# Side-chain substitutions in a minibinder against DNA polymerase III subunit chi

This site on DNA polymerase III subunit chi from Alphaproteobacteria poses a mixed chemical problem. Aromatic rings and prolines lie among acidic side chains and loop backbone, so a binder has to cover nonpolar surface without stranding polar groups. All structures and binding changes here come from computational modelling, and none is measured.

Target sequence: MTDISFYHLIKRSLEHVLPKLLEKTLEAGGRAVIFASSEERVKEIDDLLWTYNPNSWLPHGTSKDGFTAEQPVWITCENDNANDASYLFLIDGIRLEQINGYKRIFDLFDGHDENAVIDARTRWTFYKEKGVQPTYWQEDENGKWAKAQ

Starting binder: NKMAEKILKEFLKELDEIMKEYSDEGVNERLLEFVFAQFKKKFEKLVELYKRTGGEELTLEDLEEIAEKLIKRLREEYDKIAEKQKQ

A model of the two together, with the target as the first chain:
Amino acid sequence: MTDISFYHLIKRSLEHVLPKLLEKTLEAGGRAVIFASSEERVKEIDDLLWTYNPNSWLPHGTSKDGFTAEQPVWITCENDNANDASYLFLIDGIRLEQINGYKRIFDLFDGHDENAVIDARTRWTFYKEKGVQPTYWQEDENGKWAKAQ
Amino acid sequence: NKMAEKILKEFLKELDEIMKEYSDEGVNERLLEFVFAQFKKKFEKLVELYKRTGGEELTLEDLEEIAEKLIKRLREEYDKIAEKQKQ
Repeated sequence: MTDISFYHLIKRSLEHVLPKLLEKTLEAGGRAVIFASSEERVKEIDDLLWTYNPNSWLPHGTSKDGFTAEQPVWITCENDNANDASYLFLIDGIRLEQINGYKRIFDLFDGHDENAVIDARTRWTFYKEKGVQPTYWQEDENGKWAKAQ
Repeated sequence: NKMAEKILKEFLKELDEIMKEYSDEGVNERLLEFVFAQFKKKFEKLVELYKRTGGEELTLEDLEEIAEKLIKRLREEYDKIAEKQKQ
């Protein structure tokens, strides 16, 4: 059964949360794909993953890099699972039409943007109508992810 | 400079994890080409950091050490492939 988690981003931004979740995914032996809204967003995420921590190496690539079968993290705006990933990261409000084939799905959205929050709720309802019960995460006062309804 | 040591430690650790994952089939040239492309891309970003910070966080000597040690390790892996093919 696919596990879908919504991350309501308020205290920490996408740029802080996404790399950490990817590090955890790779530490668990998983492979990840990131669906971004445009080629420009792919470039921004690609640069982020190279530069967020000068001391780290988070292996990743895009269509411009090739080596698709070797990439443990793939970034795409074509919404395709080119690197055979089991972990899917949805950013930029992308709605996944077909959820089968993923072990875990992360939906990351900007909690400071009222429209982004409203759109995330419509995606939540869509997944529930497909028979999936998503989990909703929000940071508590101490910066820990807490389950919210 | 501790930054260079941290960078090398992290790269070598991740390289070791990649090699361990392929231990049953063995390391091949395609995998090493992938690793080299990753090293090249990250090194380009480290050069940009050196230029942007005027050498205050990462020095030229740090860059030289990082490149030398990573290339040496990658060469060692290529040599292992070459030895295996001679059997």

The binder is an 87-residue helical design. Initially, helix 1 lies against the target's Asn55 and Trp57, while helix 2 runs from target Phe67 past Trp50 to Pro54. Each trial modifies the incumbent, the best design so far, and is compared with it. Substituted residues always belong to the binder.

## Trial 1: His33, Ile41 and Glu45

Bearing histidine in place of Glu33, isoleucine in place of Lys41 and glutamate in place of Lys45, the binder is predicted to bind far less strongly. No reliable pose emerges. The two helix 2 lysines had paired with target Asp65 and Asp47, so losing both charges and adding an acid is a plausible cause.

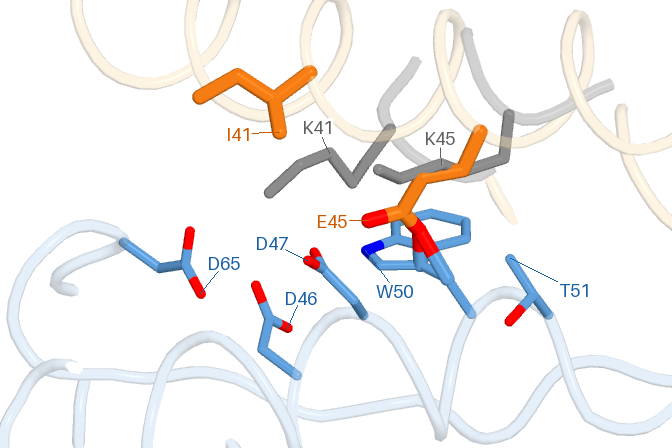
Glu45 and Ile41 near target Asp47, Trp50 and Asp65, with old side chains gray, new ones orange and target residues blue. Each close-up shows one of several predicted models, with close polar atoms joined by dashes; the text goes by what most predictions agree on, which may be fewer bonds.

## Trial 2: Tyr30 and Lys65

With tyrosine in place of Arg30 and lysine in place of Glu65, predicted binding stays about flat. Tyrosine gives up arginine's salt bridge to target Glu70 but still rests against that residue and Phe67, suggesting that the charge is dispensable. Binder position 65, in helix 3, has no lasting contact either way. The incumbent stays.

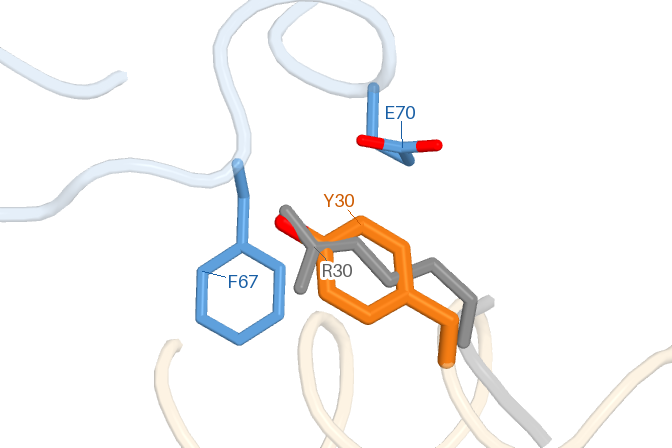
Tyrosine in place of Arg30 beside target Phe67 and Glu70.

## Trial 3: Val18 and Arg46

Valine in place of Ile18, with arginine in place of Leu46, is expected to weaken binding. Valine still reaches target Trp57, but that ring loses its packing with binder Phe11 and Glu14 and its hydrogen bond with binder Gln38. Arginine also forfeits leucine's glancing contact with target Pro54.

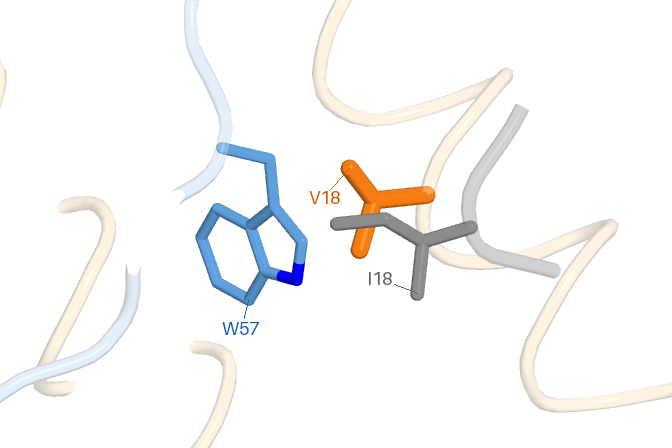
Valine in place of Ile18 near target Trp57, with the old binder laid onto the new pose.

## Trial 4: Phe38 and Ile42

Provided phenylalanine is in place of Gln38 and isoleucine in place of Lys42, the modelled hold loosens greatly. The complex cannot be placed with confidence. In mid-helix 2, Gln38 had hydrogen-bonded to target Trp57 and the His60 backbone, and Lys42 to the backbone of target Trp50, Asn53 and Ser56. Hydrocarbon side chains can supply none of these bonds.

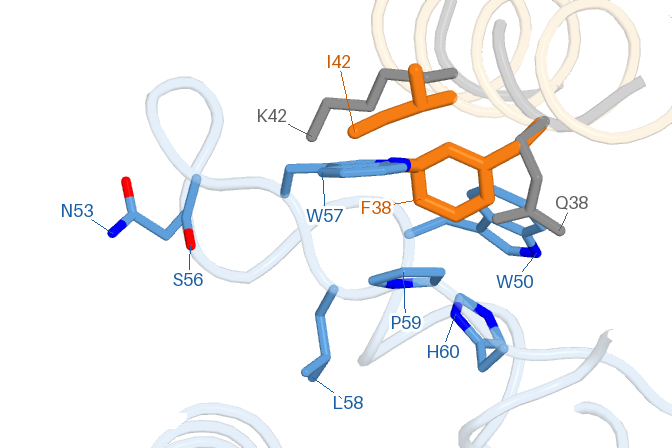
Phe38 and Ile42 near target Trp50, Asn53, Ser56, Trp57 and His60.

## Trial 5: Val10 and Met42

The variant with valine in place of Glu10 and methionine in place of Lys42 is predicted to be much the weaker binder. Valine, in helix 1, keeps target Asn55 and adds Ser56. Methionine still lies against target Trp50 but loses lysine's backbone hydrogen bonds, suggesting that a long chain alone is insufficient.

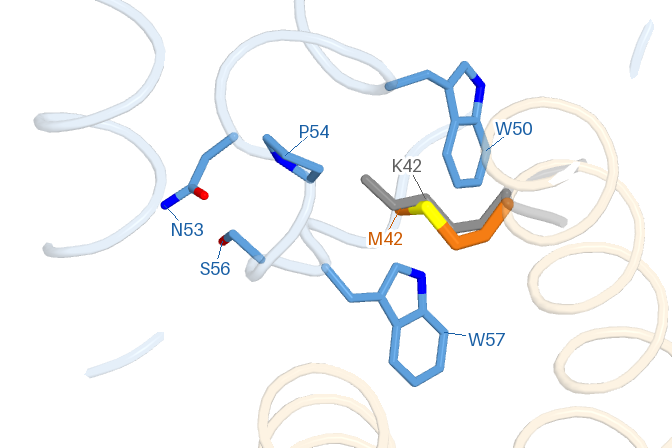
Methionine in place of Lys42 near target Trp50, Asn53 and Ser56.

## Trial 6: Tyr18 and Phe41

Bearing tyrosine in place of Ile18 and phenylalanine in place of Lys41, the binder is expected to bind far less strongly. Position 18 trades target Trp57 for Pro72. Phenylalanine preserves contact with target Trp50 but cannot form the salt bridge to Asp65. Either change could be responsible.

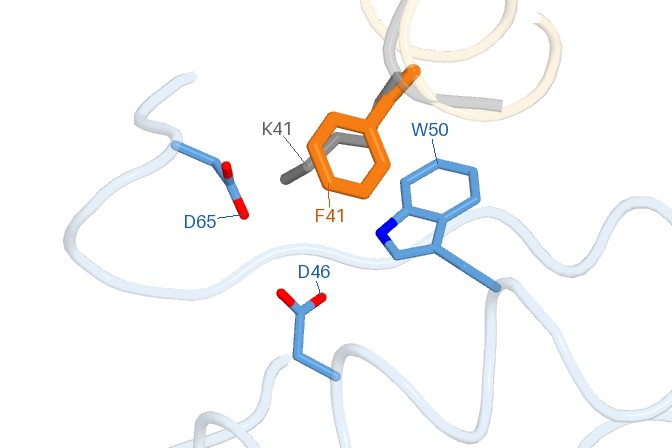
Phenylalanine in place of Lys41 near target Asp46, Trp50 and Asp65.

## Trial 7: Gly37 and Gly42

If glycine goes in place of both Ala37 and Lys42, predicted binding falls steeply. Position 37 loses a light touch on target Phe67, and position 42 loses its hydrogen bonds and only grazes Trp50. The pose shifts, drawing helix 1 off target Trp57. Two flexible glycines may also destabilize helix 2.

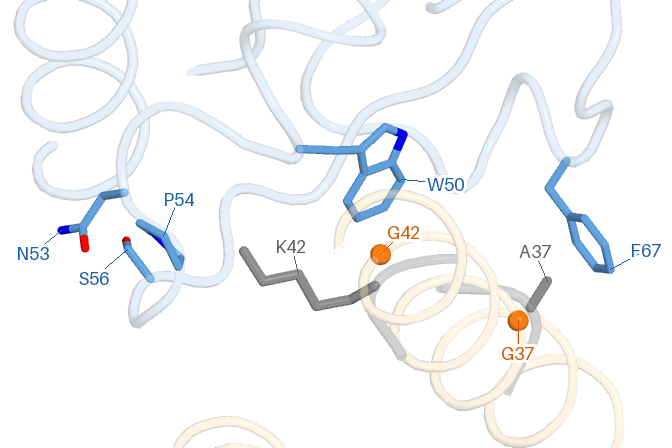
Gly37 and Gly42 near target Trp50, Asn53, Ser56 and Phe67.

## Trial 8: Leu11, Tyr30 and His38

Leucine in place of Phe11, tyrosine in place of Arg30 and histidine in place of Gln38 are expected to weaken binding severely. No trustworthy pose results. Tyrosine was tolerated earlier, leaving the two substitutions beside target Trp57 as suspects. Histidine's rigid ring may not reproduce glutamine's hydrogen-bond geometry.

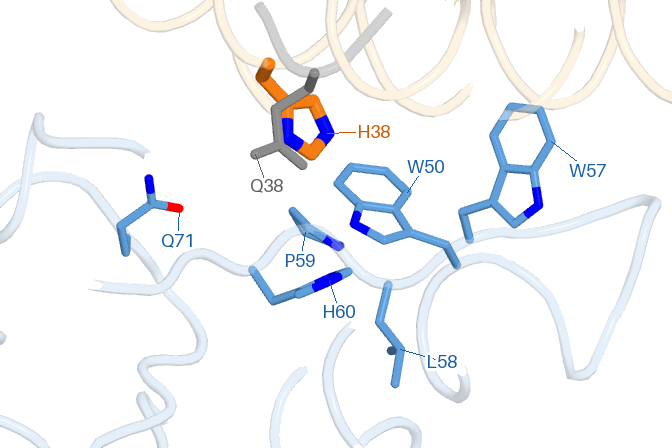
Histidine in place of Gln38 near target Trp50, Trp57, Pro59 and His60.

## Trial 9: Lys34 and Arg42

Provided lysine is in place of Phe34 and arginine in place of Lys42, the predicted hold loosens greatly. Arginine keeps the backbone hydrogen bonds and adds one to target Pro54, but position 34 loses target Glu70 and Gln71, retaining only Phe67. The pose shifts and helix 1 leaves target Trp57. The missing ring or arginine's extra bulk could explain this.

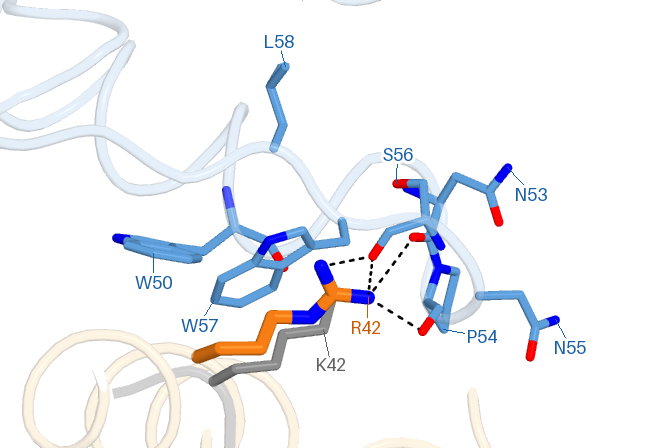
Arginine in place of Lys42 near target Trp50, Asn53, Pro54 and Ser56.

## Trial 10: Val15, Tyr30 and His38

The variant with valine in place of Leu15, tyrosine in place of Arg30 and histidine in place of Gln38 is computed to be far weaker. Its placement is again uncertain. Leu15 had only brushed target Trp57, so suspicion falls on the histidine shared with trial 8, although it is never tested alone.

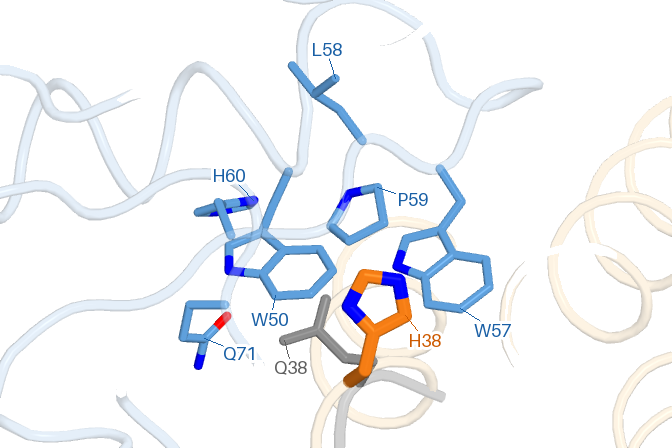
Histidine in place of Gln38 near target Trp57 and His60, with the variant laid onto the earlier pose.

## Trial 11: Tyr11, Leu34 and Pro41

Bearing tyrosine in place of Phe11, leucine in place of Phe34 and proline in place of Lys41, the binder is predicted to bind far less strongly. No dependable pose is found. Proline removes the charge facing target Asp65 and probably distorts helix 2, obscuring the other substitutions' effects.

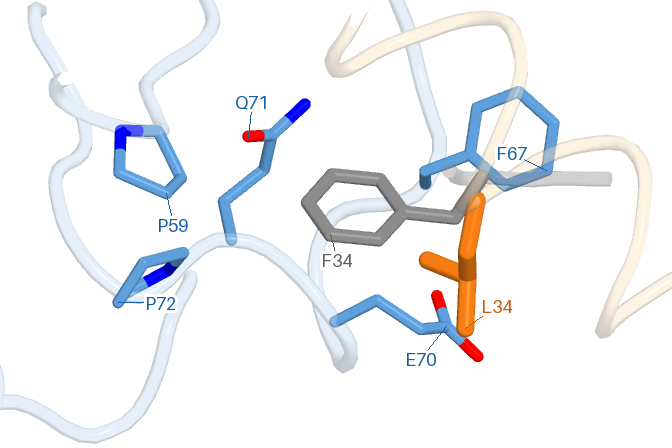
Leucine in place of Phe34 near target Phe67, Glu70 and Gln71, with the variant laid onto the earlier pose.

## Trial 12: Glu11 and Ile35

With glutamate in place of Phe11 and isoleucine in place of Val35, predicted binding goes up. Isoleucine, one carbon larger, settles against target Trp57, which valine only skimmed. Binder positions 11, 14 and 18 all leave that ring, while binder Leu46 and Leu58 gain target Pro54 and binder Leu49 gains Thr51. Helix 2 may seat better as helix 1 withdraws, though neither substitution can be credited alone. This variant becomes the incumbent.

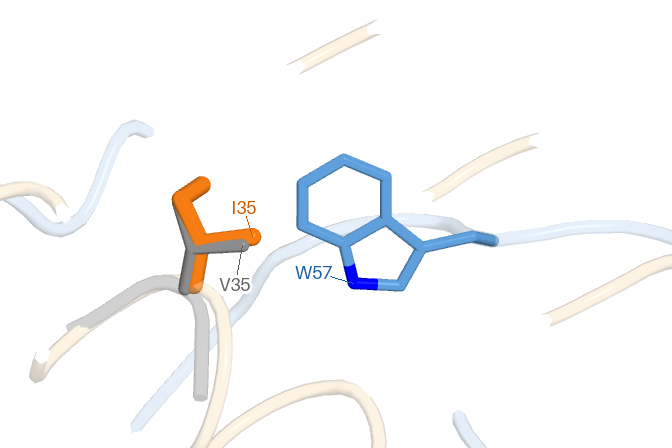
Isoleucine in place of Val35 beside target Trp57.

## Trial 13: Val33, Arg34 and Phe66

Valine in place of Glu33, arginine in place of Phe34 and phenylalanine in place of Ile66 are expected to weaken binding. Valine keeps target Phe67, and Phe66, in helix 3, adds target Asn55 to Pro54. Arginine, like lysine before it, misses target Glu70 and Gln71. Target Trp57 also loses binder Ile35 and the Gln38 hydrogen bond, which may contribute.

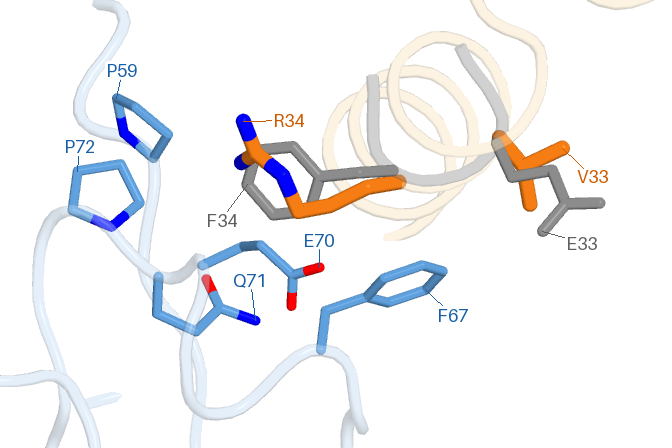
Arg34 and Val33 near target Phe67, Glu70 and Gln71.

## Trial 14: Leu35, Met69 and Met77

Provided leucine is in place of Ile35 and methionine in place of both Lys69 and Glu77, the modelled hold loosens. Positions 35 and 77 still meet target Trp57. Met69, in helix 3, touches target Asn55 but loses lysine's hydrogen bond to it, a possible source of the decline.

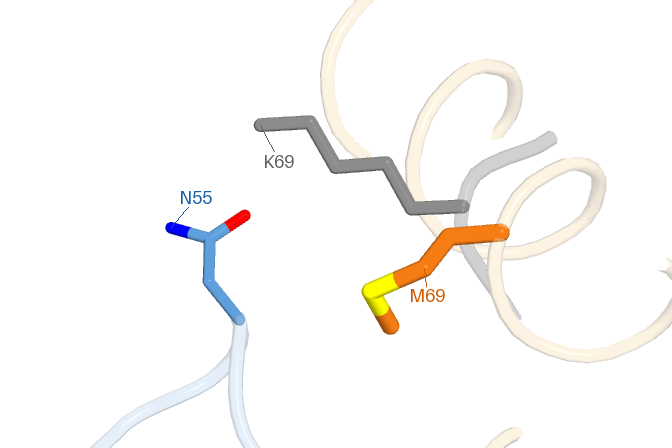
Methionine in place of Lys69 beside target Asn55.

## Trial 15: Glu3, Asn12 and Tyr30

The variant with glutamate in place of Met3, asparagine in place of Leu12 and tyrosine in place of Arg30 is predicted to be the stronger binder. Tyrosine again lies against target Phe67 and Glu70, and binder Leu31 now joins it at Glu70. Binder Lys41 gives up a salt bridge to target Asp46 but keeps Asp65. Positions 3 and 12 have no persistent target contact, and tyrosine brought no gain in trial 2, so the contacts do not fully explain the improvement. All three substitutions enter the incumbent.

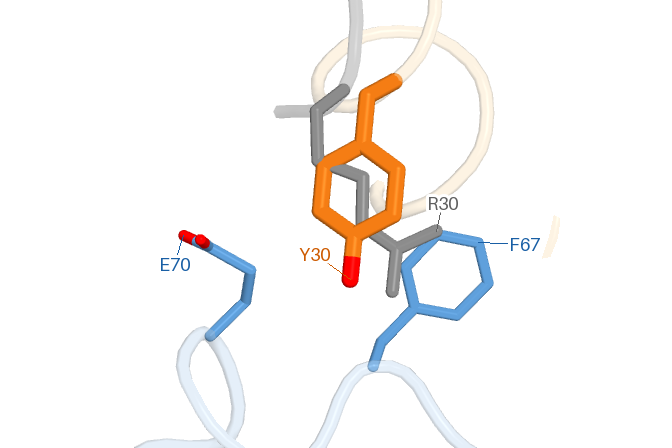
Tyrosine in place of Arg30 beside target Phe67 and Glu70.

## Trial 16: Phe31, Asp39 and Ile46

Bearing phenylalanine in place of Leu31, aspartate in place of Phe39 and isoleucine in place of Leu46, the binder is expected to bind less strongly. Position 31 now only grazes target Glu70, short, charged Asp39 scarcely reaches Trp57, and Ile46 keeps Pro54 but loses Thr51. Binder Gln38 also loses its hydrogen bonds to target Trp57 and Gln71. The cost may be spread along helix 2.

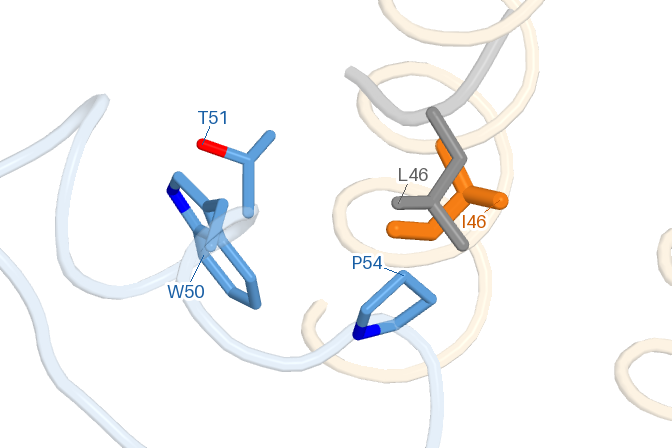
Isoleucine in place of Leu46 near target Trp50, Thr51 and Pro54.

## Trial 17: Leu34, Trp41 and Phe46

With leucine in place of Phe34, tryptophan in place of Lys41 and phenylalanine in place of Leu46, predicted binding drops sharply. Leucine misses target Gln71, tryptophan touches Asp65 without pairing its charge, and Phe46 keeps leucine's partners. Target Trp57 again loses binder Ile35 and the Gln38 hydrogen bond. Added aromatic bulk apparently does not compensate.

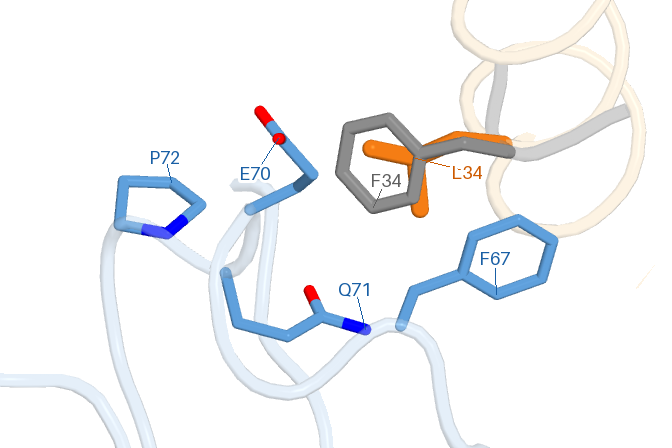
Leucine in place of Phe34 near target Phe67, Glu70 and Gln71.

## Trial 18: Glu30, Phe31 and Phe42

Glutamate in place of Tyr30, with phenylalanine in place of both Leu31 and Lys42, is expected to weaken binding. Glutamate brings a like charge near target Glu70, which Phe31 still contacts. Phe42 meets target Trp50 and Trp57 but sacrifices lysine's backbone hydrogen bonds. Repulsion and lost polar contacts probably both matter.

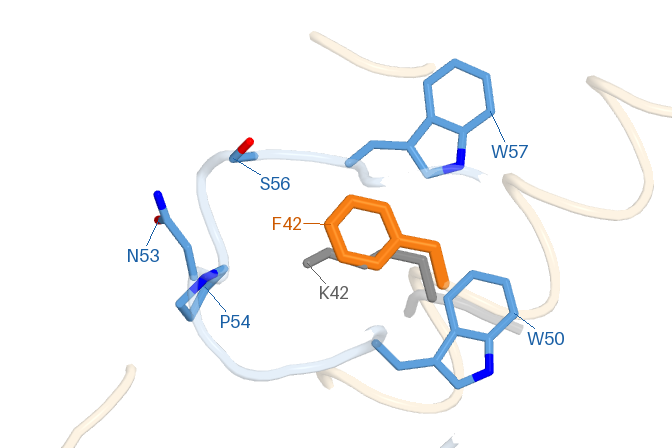
Phenylalanine in place of Lys42 near target Trp50, Asn53, Ser56 and Trp57.

## The resulting design

The best design is the trial 15 variant, which carries Glu3, Glu11, Asn12, Tyr30 and Ile35. It is predicted to bind far more strongly than the starting binder, with a confidently modelled interface.

Final binder: NKEAEKILKEENKELDEIMKEYSDEGVNEYLLEFIFAQFKKKFEKLVELYKRTGGEELTLEDLEEIAEKLIKRLREEYDKIAEKQKQ

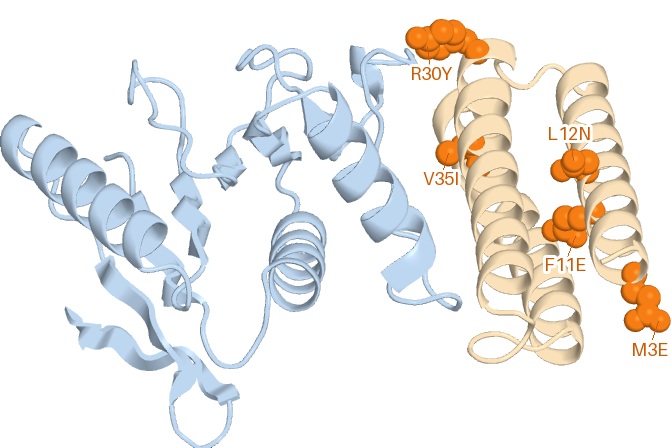
The final complex, with the target pale blue, the binder pale orange and side chains that differ from the start as orange spheres.

## What this target wants

The predictions favor an interface carried by helix 2, with polar side chains at its center. Binder Gln38 hydrogen-bonds to target Trp57, Gln71 and the His60 backbone, and binder Lys42 to the backbone of target Trp50, Asn53 and Ser56. Binder Lys41 and Lys45 lie against target Trp50 while pairing with Asp65 and Asp47, respectively.

Around this center, the favored side chains are mostly nonpolar. Binder Ile35 and Phe39 cover target Trp57, binder Tyr30, Leu31 and Phe34 share the Phe67 and Glu70 patch, and binder Leu46 and Leu49 meet Thr51 and Pro54. From helix 3, Lys69 donates a hydrogen bond to target Asn55, while Arg73 and Glu77 flank Trp57. Steady helix 1 contacts appear unnecessary.

The predictions disfavor trading the central glutamine or lysines for hydrophobic residues, replacing Phe34 with smaller or charged side chains, placing acids opposite target Asp47 or Glu70, and putting glycine or proline in helix 2. Every trial combines substitutions, so each preference remains an inference.